# Shaping a nanobody interface against the acetone carboxylase gamma subunit

A site that mixes aliphatic side chains, charged groups and exposed backbone poses a problem of balance: a binder must cover the nonpolar surface without stranding polar groups away from water. The acetone carboxylase gamma subunit from Streptosporangiaceae presents such a site, assembled from helix, strands and loops. All structures and outcomes described here are computed, and none has been confirmed by experiment.

Target sequence: MSPVPKLVCLCGYIHDLSPIPDKGYVIFPDAAPEIILWPTKKQVDTDERTKAIVTKTGLLYECPDCGRLMWQKQGETEFRIYRPE

Starting nanobody: QVQLVESGGGLVQAGGTLKLSCAASGSISGFTLMAWYRQAPGKQRELVASIFSDGVTSYADSVKGRFTISKDNAENTLYLRMNSLKPEDTAVYYCKAEDLFRRPGSEYWGQGTQVTVSS

Backbone model:
């Protein structure tokens, strides 16, 4: 049994990550491989596309209470925290 | 937490048609990837067809032109329509779902449904 995933903002707000989907954003670099962004009309290789998605995407959550952004960049497990000016 | 249950298998003569269903206990709209796998006795489980959340599909060469994967997010169900069945298609068919964005490597599997194609 896996724990219910939660992400806590520094202001105390709790992002509920248990729903699929949740209220976060999926983020790609603009240079992301074509297979992620512009799939061709031809059949794609499932393993190739899966690897690209897993390695090239990150997650972003915006705190509704304080406006802080929490960004898990592609390939990272930790969230970096950014505050409004 | 989501459970997947396959149905629609059975015994069918070569050249026949079956439609497999995979019913989910919850929403499937958040799964980035859903797929059908099959395993024949003594063989490794192999990918048959996949569909990504944006509708992009892929098929194993052995089933191209005969099988069609689709899903219905409103009914939380994945389908595999199998036409022109051959004895070589005899296997247990499994449904898989994965959220590649948030939970890569965390796979949900059904228990399987038997498909037997007689010559």

Numbering is sequential along each chain rather than by an antibody scheme. Initially, the binder's CDR2 loop sets F52 against target T46, R49 and I53, while binder D54 forms a salt bridge with that arginine. In CDR3, L100 and F101 meet around target I53, and in CDR1, F31 rests on target I20. Each step mutates the current lead, the best design so far, and is judged against it.

## Step 1: S50Y/F101E

With S50Y/F101E, the predicted association with the target deteriorates sharply, and the starting design remains the current lead. Binder S50 originally hydrogen-bonds to target T46, and F101 lies against target V26, F28, I53 and T57. The variant cannot be placed reliably. A carboxylate in that largely nonpolar patch is a plausible cause, as is crowding by the tyrosine.

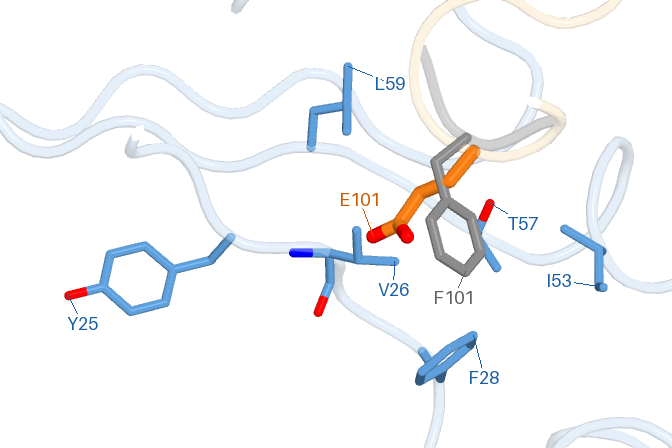
F101E laid onto the earlier pose near target V26, F28 and I53, with the old side chain gray, the new one orange and target residues blue. Each close-up shows one of several predicted models, with close polar atoms joined by dashes; the discussion ignores those that don't recur across predictions.

## Step 2: P104W/G105N

The modelled grip of the P104W/G105N variant tightens, and it becomes the current lead. Binder P104 touches only target V54, whereas W104, in a shifted pose, spreads across target S2, V4, P5, L17, L59 and F79. Where glycine has no steady contact, N105 meets target M1 and forms a backbone hydrogen bond with target S2.

Binder L100 leaves target V54, but binder D99 reaches target I20, and binder R103 bonds to the backbone of target V54 and T57. Engaging the target's N-terminal segment probably explains the gain, although the two mutations cannot be credited separately.

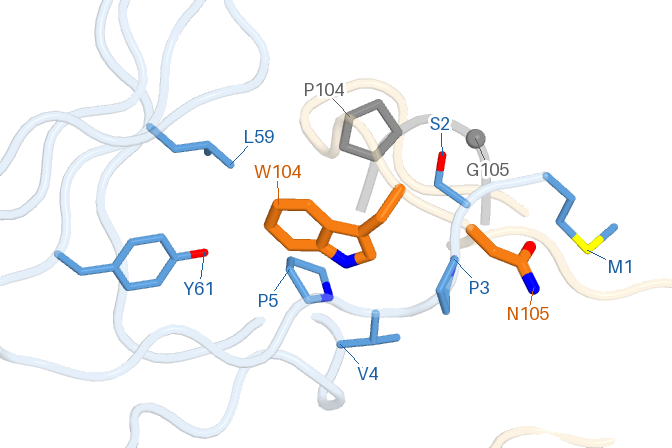
P104W/G105N near target M1, S2, V4, P5 and L59, with the old binder laid onto the new pose.

## Step 3: F52Q/R103I

The prediction for F52Q/R103I is a major setback, and neither mutation is kept. The binder gives up the ring lying on target T46, R49 and I53, along with the arginine that bonds to the backbone of target V54 and T57. No dependable pose emerges, and either loss could be responsible.

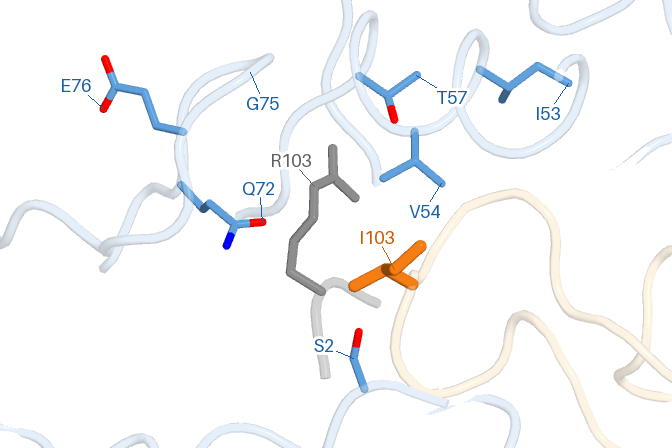
R103I beside target V54, T57 and Q72.

## Step 4: R102K/R103T

As for R102K/R103T, the binder is predicted to end up binding better, and both mutations carry forward. The salt bridge from binder R102 to target D22 disappears, leaving K102 only grazing the target. T103 exchanges arginine's bonds to the target backbone for a hydrogen bond to target Q72, and binder W104 loses target F79. These mostly reduced contacts do not explain the gain, but they suggest that neither arginine is essential.

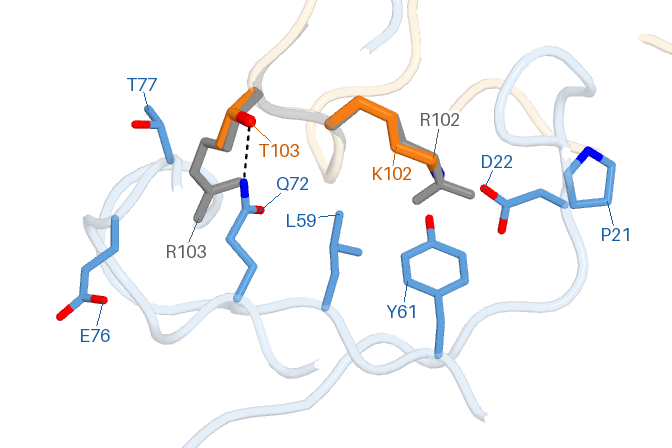
R102K/R103T with target D22, L59, Y61 and Q72.

## Step 5: W104Y

Against the target, the W104Y variant is computed to perform far worse than the current lead, so tryptophan stays. Tyrosine keeps target V4, P5 and L17 and adds a hydrogen bond to the L17 backbone, but misses S2 and L59. Binder N105 also releases target M1 and S2, and binder T103 releases target Q72. The larger indole apparently spans this patch in a way that holds the neighbouring loop residues in place.

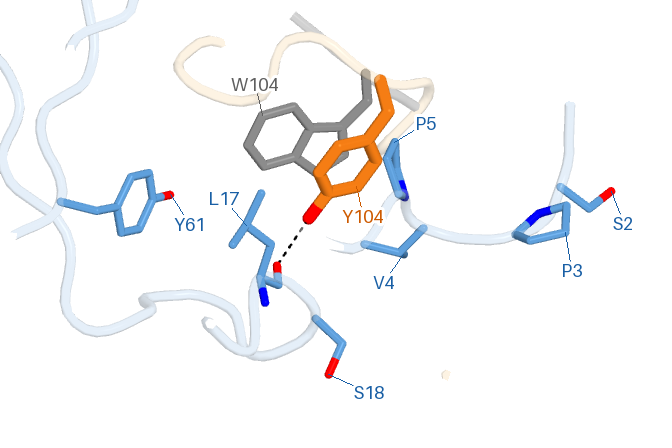
W104Y among target S2, V4, P5 and L17.

## Step 6: S58G

The S58G variant is expected to bind the target better and becomes the current lead. Binder S58 hydrogen-bonds to target T46 and the backbone of V44, while glycine merely brushes both. Binder L33 also loses target T46. The contacts offer no explanation, though removing the side chain might let CDR2 settle more comfortably.

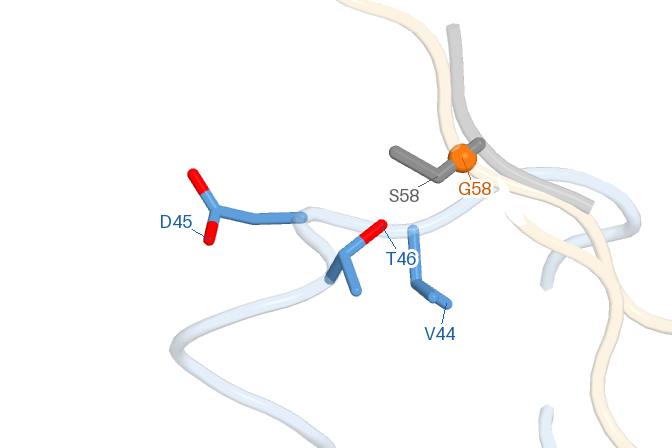
S58G beside target V44, D45 and T46.

## Step 7: G30N

With G30N, the modelled association deteriorates greatly, and glycine is retained. Asparagine lies against target I20 and P21, which glycine hardly reaches, but binder W104 loses target S2. Added local contact is therefore no guarantee of improvement. One reading is that CDR1 needs the small size or backbone freedom of glycine.

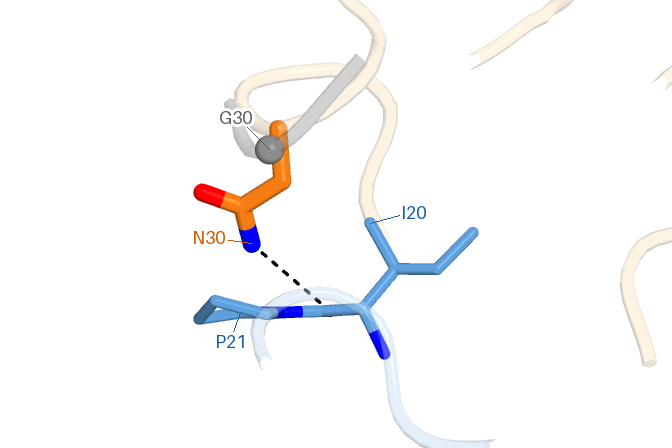
G30N next to target I20 and P21.

## Step 8: D54G/G58S

The predicted grip of the D54G/G58S variant loosens severely, and the pair is discarded. D54G removes the salt bridge to target R49, while G58S reverses the favourable change beside target V44 and T46. The complex has no trustworthy arrangement. Losing the charge pair probably contributes, but its cost is not isolated.

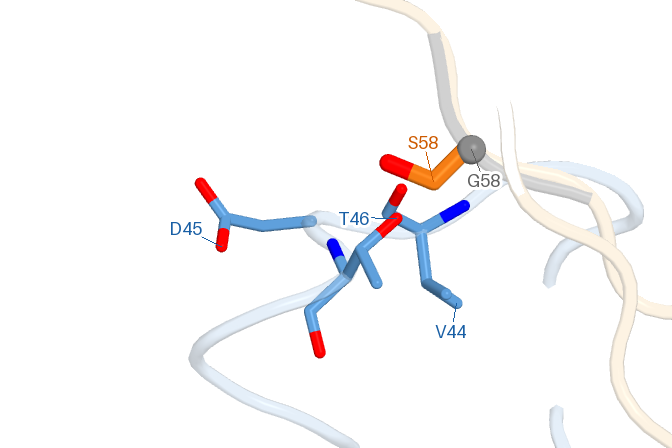
G58S laid onto the earlier pose near target V44, D45 and T46.

## Step 9: T57E/F101I

The computed verdict on T57E/F101I is a setback, leaving the current lead unchanged. Binder E57 preserves the main-chain hydrogen bonds to target K42 and V44. I101 keeps phenylalanine's partners, target V26, I53 and T57, and adds L59. Binder K102 gains a salt bridge to target D22, yet binder D99, T103 and W104 lose target I20, Q72 and S2, respectively. The cost may lie in this wider rearrangement of CDR3.

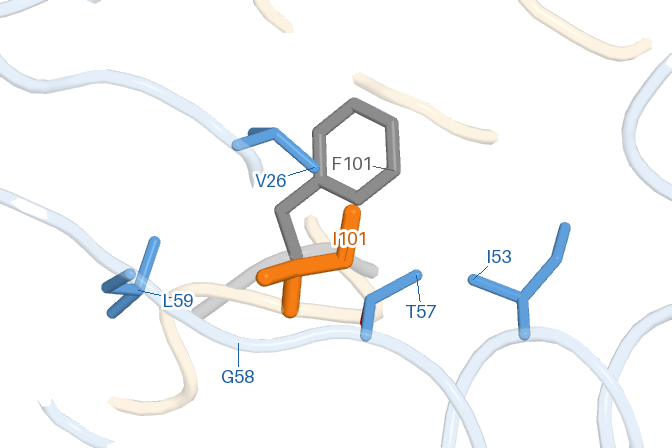
F101I among target V26, I53, T57 and L59.

## Step 10: F52S/N105S

As for F52S/N105S, the binder ends up with much worse predicted binding, and both mutations are dropped. No pose is well supported. Serine is too small to replace the ring of binder F52 across target T46, R49 and I53, which seems a likely cause, although N105S may also disturb the contacts with target M1 and S2.

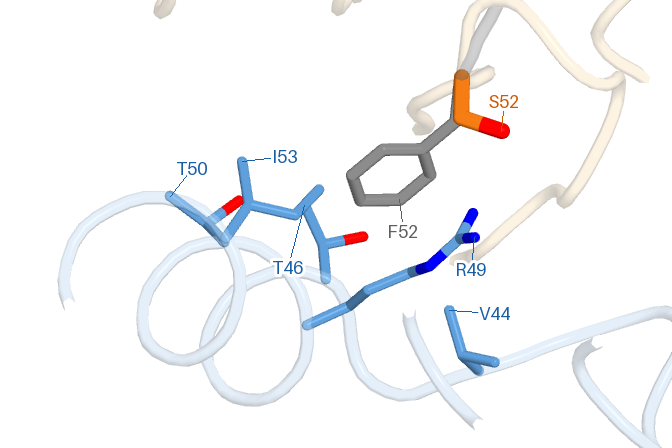
F52S laid onto the earlier pose near target T46, R49 and I53.

## Step 11: D99I/N105D

The D99I/N105D variant is predicted to perform far worse than the current lead and is set aside. Locally little changes: I99 still meets target I20, and D105 retains target M1 and the backbone bond to S2. Binder F101, however, trades target I53 and T57 for L59, while binder K102 pairs with target D22. The altered seating of the ring, or the relocated negative charge, may account for the decline.

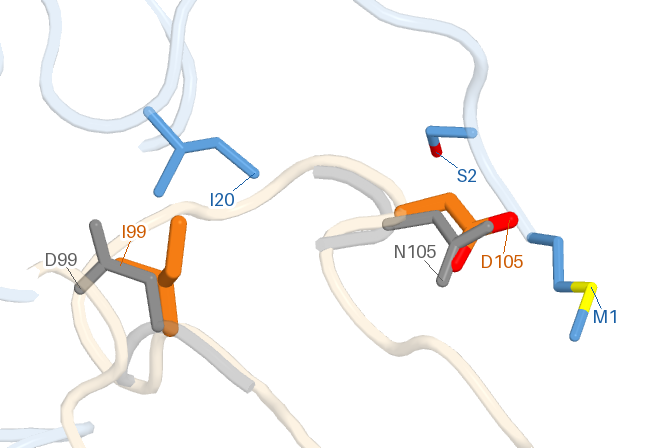
D99I/N105D with target M1, S2 and I20.

## Step 12: F52R/K102Y

The F52R/K102Y variant is expected to bind much worse and is not retained. Its placement is uncertain, so only the old contacts guide interpretation. Arginine at binder position 52 would replace nonpolar packing with a positive charge beside target R49. Tyrosine at 102 would add bulk where lysine only skims target D22, L59 and Y61.

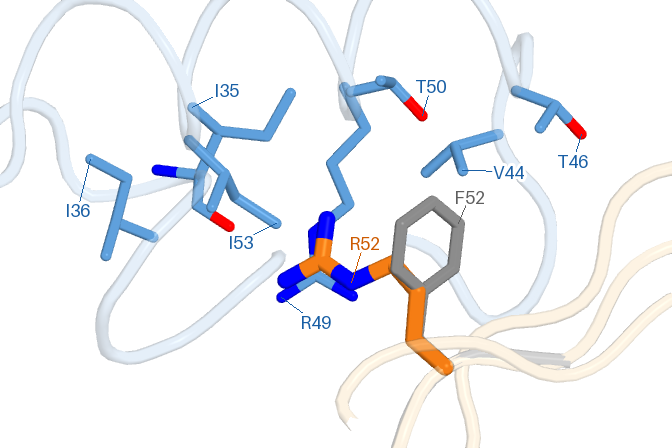
F52R laid onto the earlier pose near target V44, T46, R49 and I53.

## Step 13: V56I/G58S

With V56I/G58S, the computed association deteriorates, and the current lead stands. Isoleucine extends valine's contacts with target Q43 and V44 to include P39 and K42, and binder L33 regains target T46. The restored S58 does not recover its former hydrogen bonds. The result fits a preference for glycine at 58 and leaves the effect of isoleucine alone unresolved.

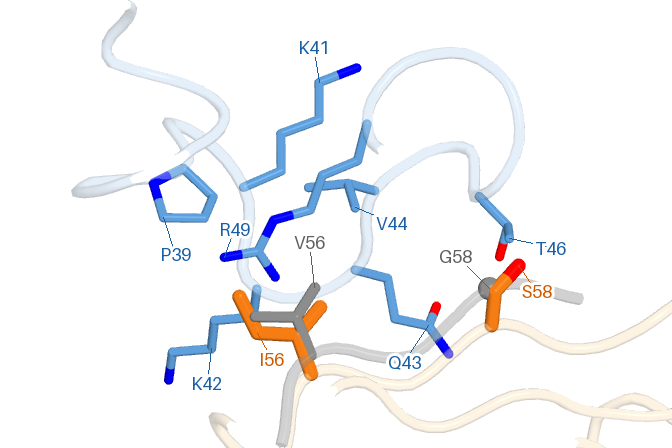
V56I/G58S along target P39, K42, Q43, V44 and T46.

## Step 14: G30K/T57Q

The modelled grip of the G30K/T57Q variant loosens greatly, and neither mutation survives. Binder Q57 maintains the backbone pairing with target K42 and V44. K30 presses on target I20 and P21, much as asparagine does, and binder W104 again loses target S2. Binder N105 also leaves target M1, and binder Y108 replaces D99 on target I20. The repetition suggests that a side chain at position 30 disturbs the seating of CDR3.

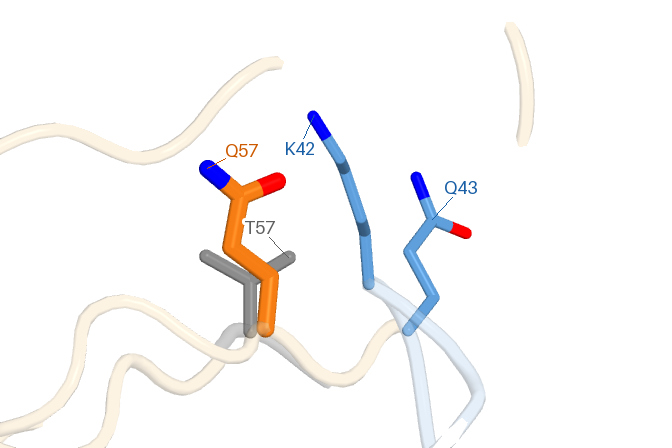
T57Q beside target K42 and Q43.

## Step 15: F101I/N105Y

In summary, F101I/N105Y is a large predicted setback and is not adopted. It alters both the ring lying on target V26, I53 and T57 and the residue holding target M1 and S2, and no credible pose results. Since I101 still permits a defined complex in step 9, the bulky tyrosine, or the combination, may be the greater difficulty.

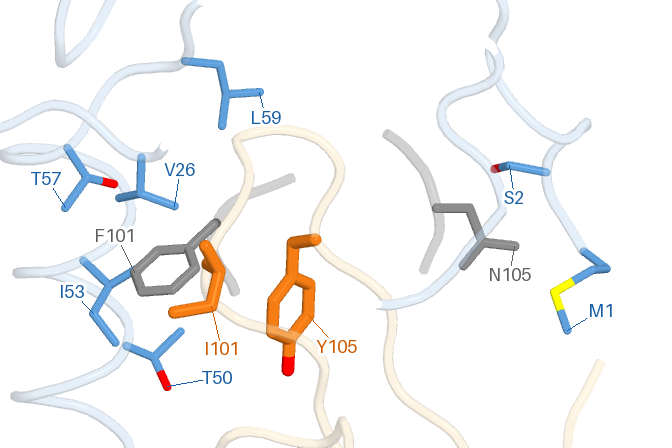
F101I/N105Y with target M1, S2, V26, I53 and T57.

## Step 16: D54S/Y59D

As for D54S/Y59D, the binder is computed to bind far worse, and the current lead is kept. Serine cannot reproduce the salt bridge to target R49, and aspartate replaces a ring resting on target Q43. As with the earlier variant lacking binder D54, the pose is unresolved, which points to the charge pair without proving its role.

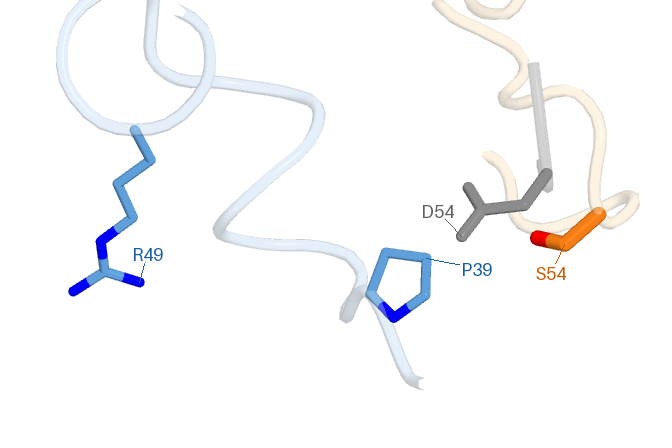
D54S near target P39 and R49.

## Step 17: L100V/K102W

Against the target, the L100V/K102W variant is predicted to fall far below the current lead, and it is discarded. No reliable geometry is available. The shorter valine may fail to reach target T50 and I53 as leucine does, while tryptophan may not fit where lysine lightly contacts target D22, L59 and Y61.

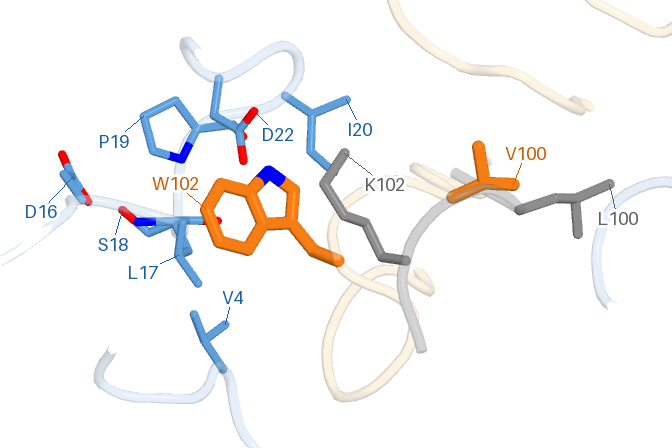
L100V/K102W laid onto the earlier pose, with target L17, P19, I20 and D22.

## Step 18: F31Y/Y59Q

The F31Y/Y59Q variant is predicted to bind the target better and takes over as the current lead. Binder Y31 keeps an aromatic ring on target I20, while Q59 gives up tyrosine's packing on target Q43 for glancing contact with Q43 and T46. No new interaction clearly accounts for the improvement, and either mutation could be its source.

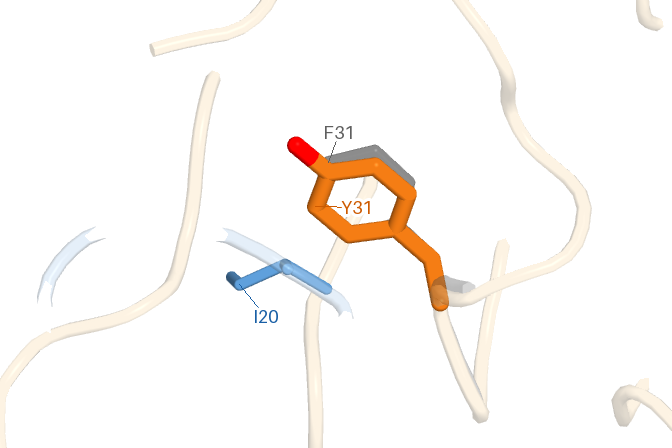
F31Y beside target I20.

## Step 19: D99Y

With D99Y, the predicted association deteriorates, so aspartate stays. Both side chains contact target I20. Binder K102 gains a salt bridge to target D22 and hydrogen bonds to the backbone of L17 and P19, but binder T103, W104 and N105 lose target Q72, S2 and M1, respectively. The new polar contacts apparently fail to repay those losses.

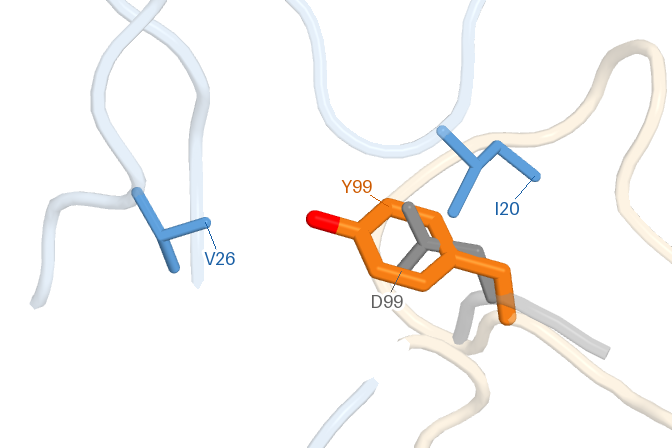
D99Y with target I20 and V26.

## The resulting design and what the target favors

The best design is the one from step 18, carrying F31Y/S58G/Y59Q/R102K/R103T/P104W/G105N. Its interface is modelled with confidence, and its predicted binding is far better than that of the starting nanobody.

Final sequence: QVQLVESGGGLVQAGGTLKLSCAASGSISGYTLMAWYRQAPGKQRELVASIFSDGVTGQADSVKGRFTISKDNAENTLYLRMNSLKPEDTAVYYCKAEDLFKTWNSEYWGQGTQVTVSS

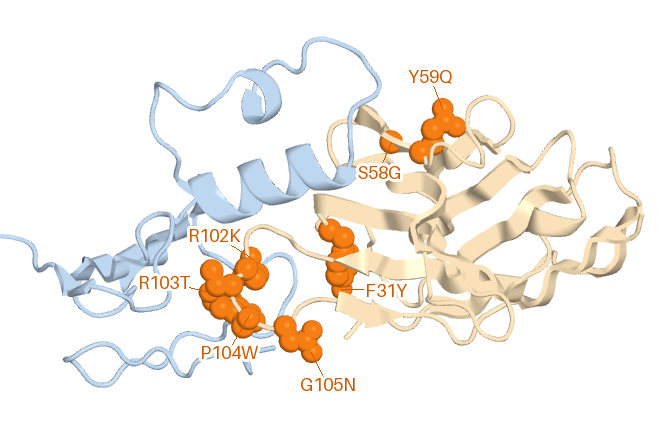
The whole final complex, with the target pale blue, the binder pale orange and side chains that differ from the start shown as orange spheres.

In CDR3, the predictions favor tryptophan at 104, spanning target S2, V4, P5, L17 and L59, where even tyrosine falls well short. On either side, binder T103 hydrogen-bonds to target Q72 and binder N105 pairs with the backbone of target S2. Around target I53, they favor the nonpolar binder residues F52, L100 and F101, with an acidic D54 facing target R49, although the evidence for these four comes from paired mutations. Binder position 57 contributes through its backbone, an aromatic ring at 31 covers target I20, and glycine is preferred at 30 and 58.

The predictions argue against polar or charged replacements for binder F52 and F101, against removing the charge at 54, and against added bulk at 30 or 99. Extra contacts are not valuable in themselves: every variant in which binder K102 gains a salt bridge to target D22 loses other CDR3 contacts and fares worse. The favored binder covers the target's helix while keeping hold of its N-terminal segment.